Notebook on a nanobody against a CBS domain protein from Gammaproteobacteria

The target is a CBS domain protein from Gammaproteobacteria, and the sequence used here may be only one domain of it. CBS domains are best known as small regulatory modules, many of which bind adenosine-containing nucleotides. The binder is a nanobody, a single antibody domain that usually grips its target with three loops, CDR1, CDR2 and CDR3. All structures and outcomes below were computed by models; none was measured at the bench. Residues are numbered sequentially along each chain, not by an antibody scheme.

Target sequence: MQTAADIMTKNLVTLPLTASLKDAHAITRDKGIRHLPIMEGEQFVGMLTQKRMMGAVINLLATYGANALERREGQTPVRELVEVDCATVTPDTPLLAVTDFFLKHRHGCLPVVDENGKLVGMLTSSDFVRLCRNLLASLA

Starting design: DVQLQESGGGLVQAGGSLRLSCAASGSLSSYHNVGWWRQAPGKEREFVARIYRSGSTYLADSVKGRFTISIDSAENTLALQMNRLKPEDTAVYYCFAQEMFRYWGQGTQVTVSS

Modelled complex:
């Protein structure tokens, strides 16, 4: 049986809970990452989405103006924005269950968290497209 | 479809302590994590604490140092020990059990008077 561990992305960009909105905004801008795992030490805390982050940036801009934006972003910890209530799976979660989740909930990604709460990978719909491509290629 | 039932809520003076329990119809150790959320009147639900299958715990900053989460495997119950309670801890407390999907209890009221 194939599991989350078999196809998950392991080379993850993360931020600590103490990082700022400025740090998160820079990563999203520079790397095109839409979902950032937020960590406290080795513990997975939750997810920061591009949508949530951009909403916060827009609020700061509207409240303080463009000249203060960078400073205010630097003063805003991601702790205030992190979504702690997010779905996760374990490395041993069967891929069929993961596909059922993506079909039912239309989420962009699923963090893969081990039995100790450590983030060990990430699953996206693209991982399944890659799996499908590899399987189709093996049939040729 | 685990059934979860909270107990131990009530009225307590600020600075006091309270211990919540959550009984489960199925084995709590079969879930990736179990824990507590709370909801104060007029506010969104707020994460309180979770404990993973390994025994590792994570608590919200607002309760760190004051609350402790634990599982009694023999009795198959989840506990939340709440010390040095403050009026802002007043809420309905919900236990949850999560694998991929999350199951919720009915909630128990905690009221902290000043």
């Amino acid at each position: 049986m194939q599991t989350a561990a078999d196809i998950m992305t392991k080379n993850l960009v993360t931020l600590p809970l103490t990082a700022s909105l400025k740090d998160a905004h820079a990563i999203t801008r520079d790397k095109g990452i839409r979902h950032l795992p937020i960590m406290e030490g080795e513990q997975f805390v939750g997810m920061l989405t591009q949508k949530r982050m951009m909403g916060a940036v827009i609020n700061l801009l509207a409240t303080y103006g463009a000249n203060a934006l960078e400073r205010r972003e630097g003063q805003t910890p991601v702790r205030e924005l992190v979504e702690v209530d997010c779905a996760t799976v374990t490395p041993d979660t069967p891929l069929l269950a993961v596909t059922d989740f993506f079909l039912k909930h239309r989420h962009g990604c699923l963090p893969v968290v081990d039995e100790n709460g450590k983030l060990v990978g990430m699953l996206t719909s693209s991982d399944f497209v890659r799996l499908c491509r590899n399987l189709l290629a093996s049939l040729a | 479809d685990v059934q979860l039932q909270e107990s131990g809520g009530g009225l307590v003076q600020a600075g006091g302590s309270l211990r919540l329990s959550c009984a489960a119809s199925g084995s709590l150790s079969s879930y990736h994590n179990v824990g507590w959320w709370r909801q104060a009147p007029g506010k969104e639900r707020e994460f309180v604490a979770r404990i993973y299958r390994s025994g590792s715990t994570y608590l919200a900053d607002s309760v760190k140092g004051r609350f402790t989460i634990s599982i009694d495997s023999a009795e198959n119950t989840l506990a939340l020990q709440m010390n040095r309670l403050k009026p802002e801890d007043t809420a309905v407390y919900y236990c949850f059990a999560q694998e991929m999907f999350r199951y919720w209890g009915q909630g128990t009221q905690v009221t902290v008077s000043s």

In the starting model, all three loops touched the target. In CDR1, the binder's His32 lay against the target's Thr90 and Val113 and hydrogen-bonded to the backbone of Val113 and Asp114. In CDR2, Arg50 reached the backbone of the target's Phe44, Tyr52 covered Glu115, Asn116 and Gly117, Arg53 formed a salt bridge with Glu115, and Tyr58 rested on Glu40. In CDR3, Met100 sat among Val89, Ala97 and Phe101 of the target, while the binder's own Phe101 met the target's Phe101 and His105. Arg45, in the framework, and Arg102, in CDR3, both paired with the target's Asp85. One contact looked unfavorable: the binder's Asp61 lay close to Glu40, which carries the same charge.

The first variant changed tyrosine 58 to valine. Tyr58 is in CDR2, where its ring packed against the target's Glu40. This variant is expected to be a weaker binder than the starting design, which stayed the best design so far. The model did not settle on a placement for Val58, so its new contacts cannot be read. A likely reason is size: valine is smaller and has neither the ring nor the hydroxyl group of tyrosine.

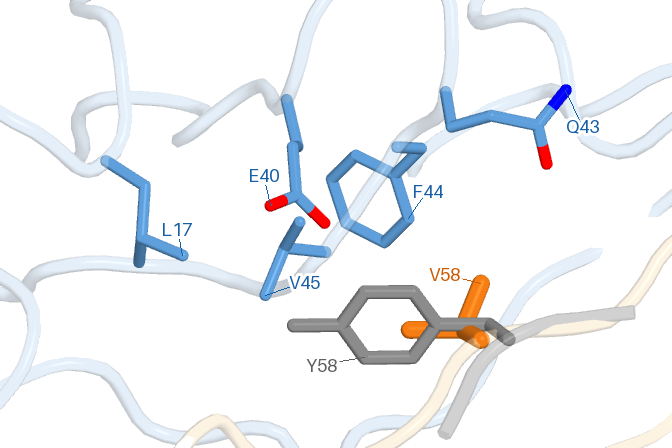
Close-up of tyrosine 58 to valine, with the old side chain in gray, the new one in orange, and the target's Leu17, Glu40, Gln43, Phe44 and Val45 in blue. Only one of the repeated predictions is pictured each time, with dashes for its possible hydrogen bonds; only those that persist from model to model count as bonds in the text.

Next came arginine 53 to histidine, also in CDR2. Arg53 packed on the target's Glu115 and formed a salt bridge with it. The histidine variant is expected to be a weaker binder, and the starting design was kept. No reliable position emerged for His53. Histidine is shorter than arginine and mostly uncharged at neutral pH, so it was probably a poorer partner for the negative Glu115.

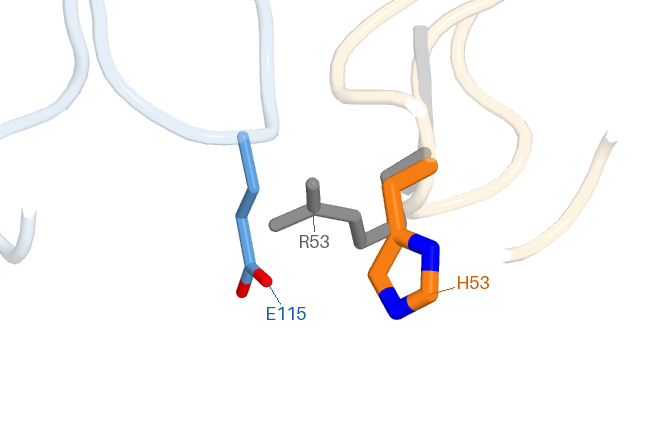
Close-up of arginine 53 to histidine, with the target's Glu115.

The following variant changed serine 54 to glycine. In the starting design, Ser54 hydrogen-bonded to the backbone of the target's Glu115, packed on that residue and hydrogen-bonded to Asn116. With glycine there, the design is expected to be a stronger binder, and it became the best design so far. Gly54 made a backbone-to-backbone hydrogen bond with Glu115. Elsewhere, the binder's Arg102 now packed on Asp85, while Arg50 lost its bond to the backbone of Phe44. Glycine has no side chain, which may have let the two backbones meet more easily.

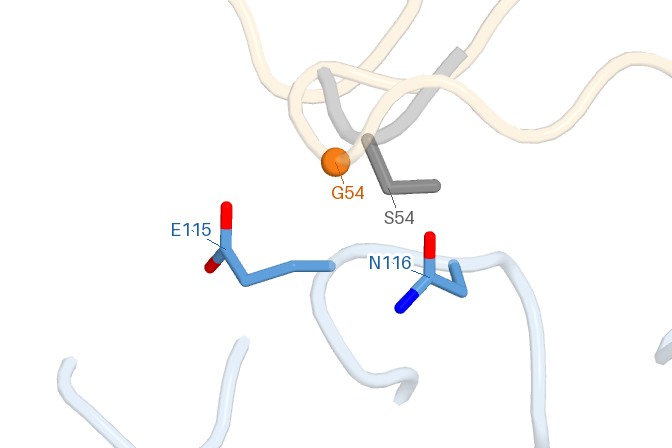
Close-up of serine 54 to glycine, with the target's Glu115 and Asn116.

With Gly54 in place, phenylalanine 101 was changed to tyrosine. This CDR3 residue packed on the target's Phe101 and His105. The variant is expected to bind about as well as its parent, so the change was not carried forward. Tyr101 still packed on the target's Phe101 but no longer on His105, and the binder's Ser56 gained a hydrogen bond to the backbone of Asn116. Both side chains are aromatic, which probably explains why so little changed.

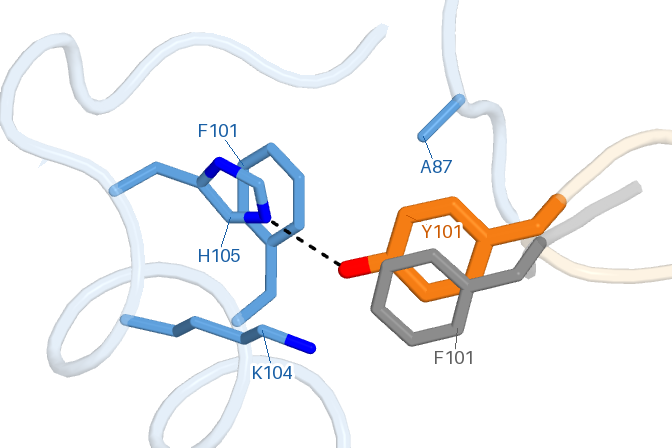
Close-up of phenylalanine 101 to tyrosine, with the target's Ala87, Phe101, Lys104 and His105.

Position 53 was then revisited, with arginine 53 changed to lysine. Arg53 still held its salt bridge with the target's Glu115. The lysine variant is expected to be a weaker binder, and the Gly54 design remained the best. Lys53 packed on Glu115, but the salt bridge was gone. Arg50 gained hydrogen bonds to the backbone of Phe44 and Val45, and Tyr52 gained packing on Val113; in exchange, Trp37 left Val84, Ser56 lost its bond to Asn116 and Tyr58 lost one to Glu40. Taken with the histidine result, this suggests that a positive charge alone was not enough at 53, and that the pairing arginine made there mattered.

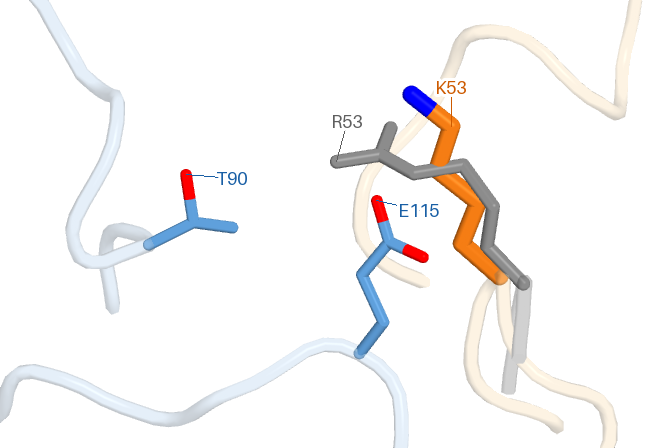
Close-up of arginine 53 to lysine, with the target's Thr90 and Glu115.

Another CDR2 variant changed serine 56 to lysine. Ser56 packed on the target's Asn116 and hydrogen-bonded to it. The outcome was level: the variant is expected to bind about as well as the best design so far, which was kept. Lys56 still packed on Asn116 and bonded to it through its own backbone, although Tyr58 no longer packed on Glu40. The contact with Asn116 seems not to depend on the serine side chain.

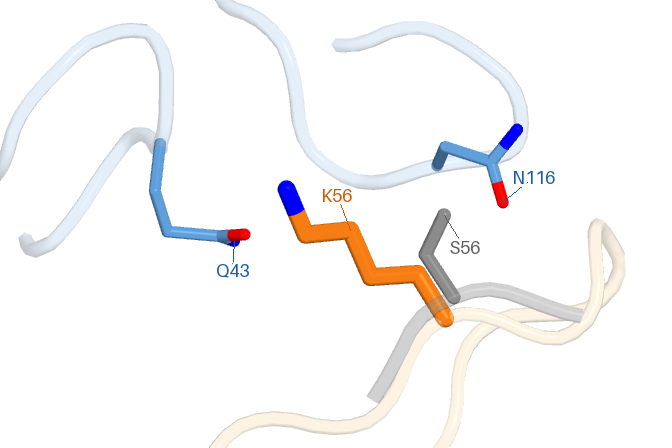
Close-up of serine 56 to lysine, with the target's Gln43 and Asn116.

In the next variant, tyrosine 52 became tryptophan. Tyr52, in CDR2, packed on the target's Asn116 and Gly117. The tryptophan variant is expected to be a stronger binder and became the best design so far, now carrying both Gly54 and Trp52. Trp52 kept those two contacts and added Phe44 and Val113. His32 gained a hydrogen bond to Thr88, and Arg50 gained bonds to the backbone of Phe44 and Val45, while contacts from Trp37, Ser56 and Tyr58 were lost. The larger aromatic surface of tryptophan probably suited the nonpolar Phe44 and Val113.

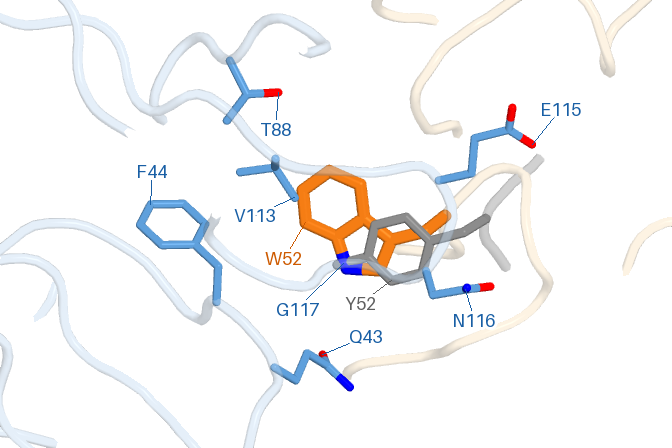
Close-up of tyrosine 52 to tryptophan, with the target's Gln43, Phe44, Thr88, Val113, Glu115, Asn116 and Gly117.

Two changes were then made together: histidine 32 to arginine in CDR1 and glutamate 99 to glutamine in CDR3. His32 was well engaged, hydrogen-bonding to the target's Thr88 and to the backbone of Val113 and Asp114, and packing on Val89, Thr90 and Val113. Glu99 made only marginal contact with Thr88. The pair is expected to be a much weaker binder, and the Trp52 design was kept. Neither new residue could be placed with confidence. A long, charged arginine may fit poorly beside the two valines, but this variant alone cannot divide the blame.

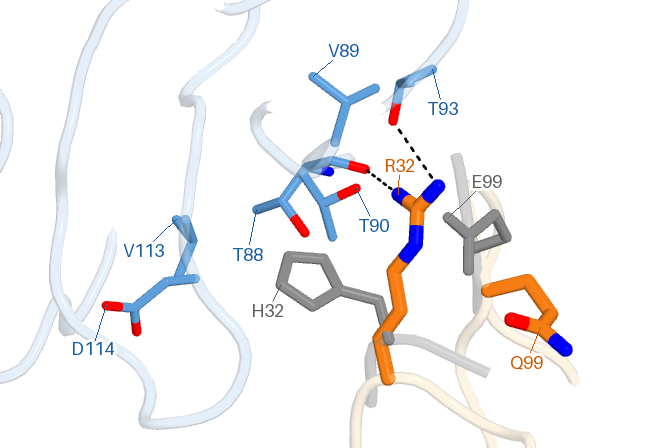
Close-up of histidine 32 to arginine and glutamate 99 to glutamine, with the target's Thr88, Val89, Thr90, Thr93, Val113 and Asp114.

Another double variant changed arginine 50 to tyrosine and glycine 54 to glutamine. The Arg50 side chain hydrogen-bonded to the backbone of the target's Phe44, Val45 and Val84, and Gly54 held its backbone-to-backbone bond with Glu115. This variant is expected to be a much weaker binder, so both original residues stayed. The model gave no dependable position for either replacement. Tyrosine lacks arginine's charge and glutamine brings back a side chain at 54; either could have done the harm.

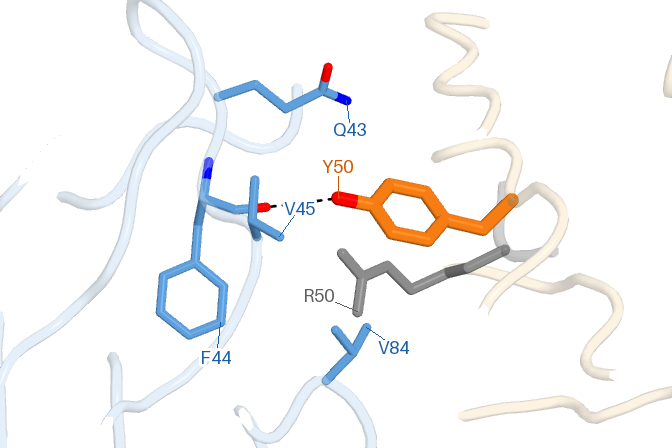
Close-up of arginine 50 to tyrosine, with the target's Gln43, Phe44, Val45 and Val84.

A single change at the same position followed: arginine 50 to glutamate. The residue being replaced had the same three backbone bonds, to Phe44, Val45 and Val84. The glutamate variant is expected to be a much weaker binder, and Arg50 was retained. The new side chain's position was too uncertain to interpret. Glutamate is shorter and reverses the charge, so it was probably unable to replace arginine's bonds.

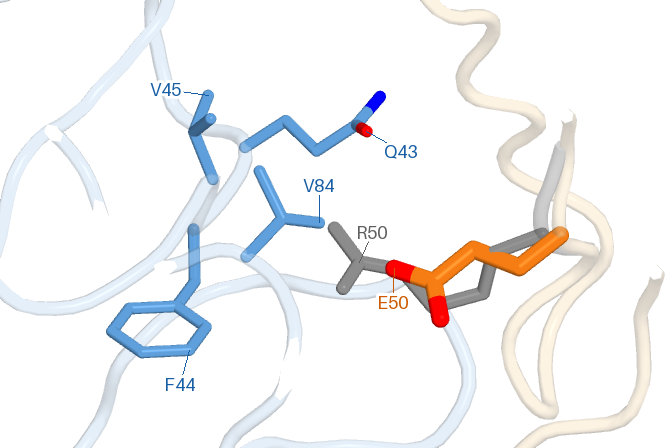
Close-up of arginine 50 to glutamate, the variant laid onto the earlier design's pose, with the target's Gln43, Phe44, Val45 and Val84.

Position 58 was tried again, this time as tyrosine 58 to arginine. In the best design so far, Tyr58 packed on the target's Val45. The arginine variant is expected to be a weaker binder, and the tyrosine was kept. Arg58 did form a salt bridge with Glu40, and Gln98 gained a hydrogen bond to Thr88. Against that, Arg50 lost its bonds to the backbone of Val45 and Val84, Trp52 lost Phe44, and Asp61 again lay near the like-charged Glu40. The new salt bridge apparently did not make up for losing the tyrosine and the contacts around it.

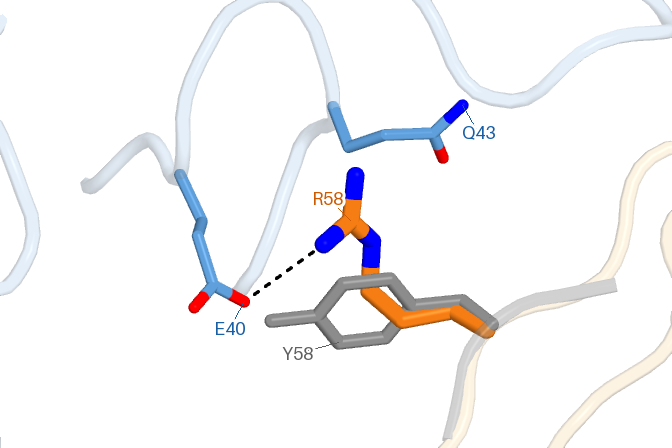
Close-up of tyrosine 58 to arginine, the old binder laid onto the new pose, with the target's Glu40 and Gln43.

Next, histidine 32 was changed to phenylalanine. His32 still had its hydrogen bonds to Thr88 and to the backbone of Val113 and Asp114, along with its packing on Val89, Thr90 and Val113. This variant is expected to be a much weaker binder, and His32 stayed. Phe32 packed only on Thr90. Gln98 gained a bond to Thr88 but lost one to the backbone of Cys86, Trp52 lost Phe44, and Met100 lost the target's Val98. Phenylalanine's side chain cannot hydrogen-bond, which probably cost the design much of its hold here.

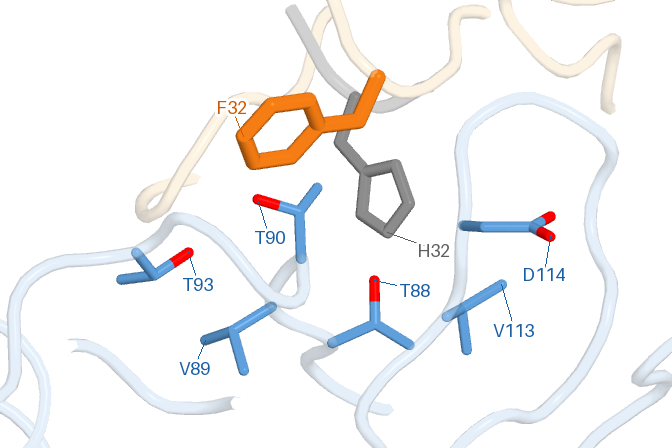
Close-up of histidine 32 to phenylalanine, with the target's Thr88, Val89, Thr90, Thr93, Val113 and Asp114.

Histidine 32 to arginine was then tested without the change at 99. The same set of His32 contacts was at stake. The variant is expected to be a much weaker binder, and the best design so far was unchanged. Arg32 again had no trustworthy placement. The arginine alone was therefore enough for a large predicted loss, probably because of its size and charge; what glutamine 99 added to the earlier pair remains unknown.

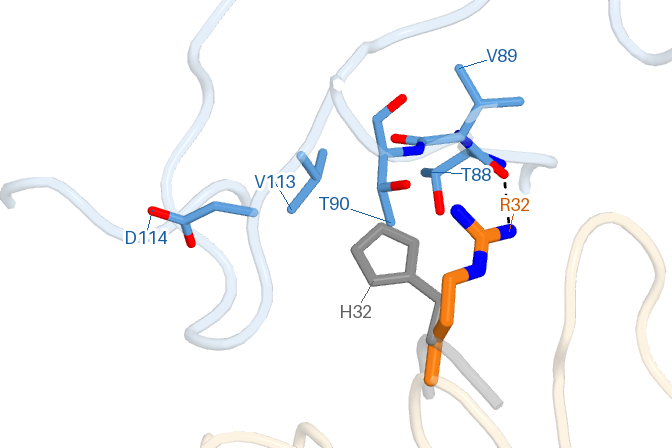
Close-up of histidine 32 to arginine, with the target's Thr88, Val89, Thr90, Val113 and Asp114.

The neighboring CDR1 residue came next, with asparagine 33 changed to serine. Asn33 had only a marginal contact with the target's Thr88. The variant is expected to bind about as well as its parent, and the change was not carried forward. Ser33 had no steady contact with the target; Tyr58 regained packing on Glu40, while Met100 lost Val98. So little touched the target at 33 that a small polar swap probably had little to disturb.

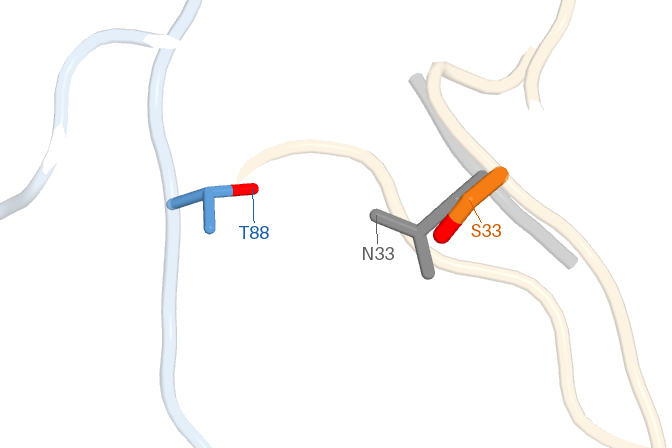
Close-up of asparagine 33 to serine, with the target's Thr88.

Another variant combined histidine 32 to glutamine with phenylalanine 101 to tyrosine. His32 had the contacts already described, and the binder's Phe101 packed on the target's Phe101. Together the changes are expected to give a stronger binder, and this became the best design so far. Gln32 kept the hydrogen bond to Thr88, packed on Thr88, Val89 and Thr90, and bonded to the backbone of Val89 and Val113. Tyr101 still packed on the target's Phe101. Trp52 gained Gln43, Tyr58 gained Glu40, and Met100 gained a backbone-to-backbone bond with Thr88; Arg50 lost its bond to Val84 and Met100 lost Val98. Glutamine is polar and uncharged, which plausibly suits this spot. Tyrosine 101 had made no clear difference in an earlier design, but the two changes were not separated here.

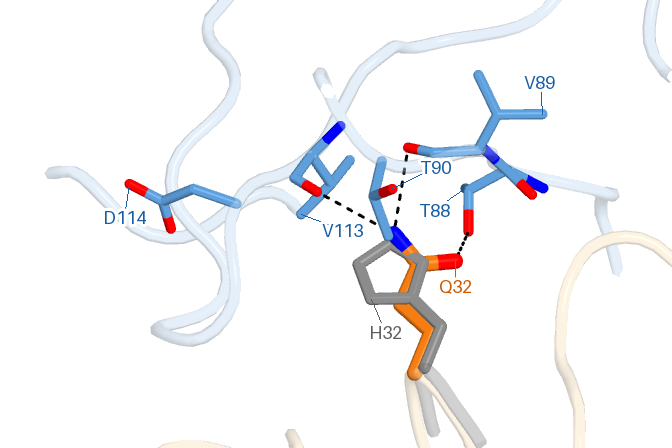
Close-up of histidine 32 to glutamine, with the target's Thr88, Val89, Thr90, Val113 and Asp114.

That variant was the best design overall. It differs from the start at four positions, with Gln32, Trp52, Gly54 and Tyr101, and is expected to be a much stronger binder than the starting design. Its modelled interface is a confident one.

Final design: DVQLQESGGGLVQAGGSLRLSCAASGSLSSYQNVGWWRQAPGKEREFVARIWRGGSTYLADSVKGRFTISIDSAENTLALQMNRLKPEDTAVYYCFAQEMYRYWGQGTQVTVSS

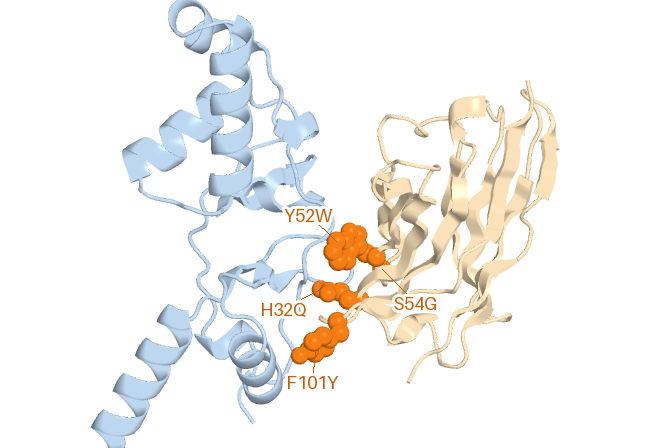
The whole final complex, with the target in pale blue, the binder in pale orange, and the side chains that differ from the start shown as orange spheres.

Taken together, the predictions favor a binder that meets this target with polar reach in CDR1, a broad aromatic surface in CDR2 and an aromatic contact in CDR3. Position 32 calls for an uncharged side chain that can hydrogen-bond around Thr88 and Val113: histidine served, glutamine appeared in the best design, and arginine and phenylalanine are best avoided. Position 50 favors arginine, which bonds to the backbone of Phe44 and Val45; glutamate is a poor choice, and tyrosine is doubtful, having been tried only alongside another change. Position 52 favors tryptophan, lying across Phe44, Val113, Asn116 and Gly117.

At 54, glycine is preferred to serine for its backbone bond with Glu115, while glutamine was never tested alone. Position 58 favors tyrosine over both a small nonpolar residue and a positive one, even though arginine found a partner in Glu40. Arginine was also preferred to histidine and lysine at 53, but those comparisons were made in earlier designs, and Arg53 is not among the steady contacts of the final model. Position 101 accepts phenylalanine or tyrosine against the target's Phe101. Positions 33 and 56 tolerated the changes tried and offer less leverage. The final model also shows salt bridges from the binder's Arg102 to Asp85, Asp61 to Arg79 and Lys64 to Glu40; none of these was tested by a change, so keeping them is a reasonable precaution, not a demonstrated need.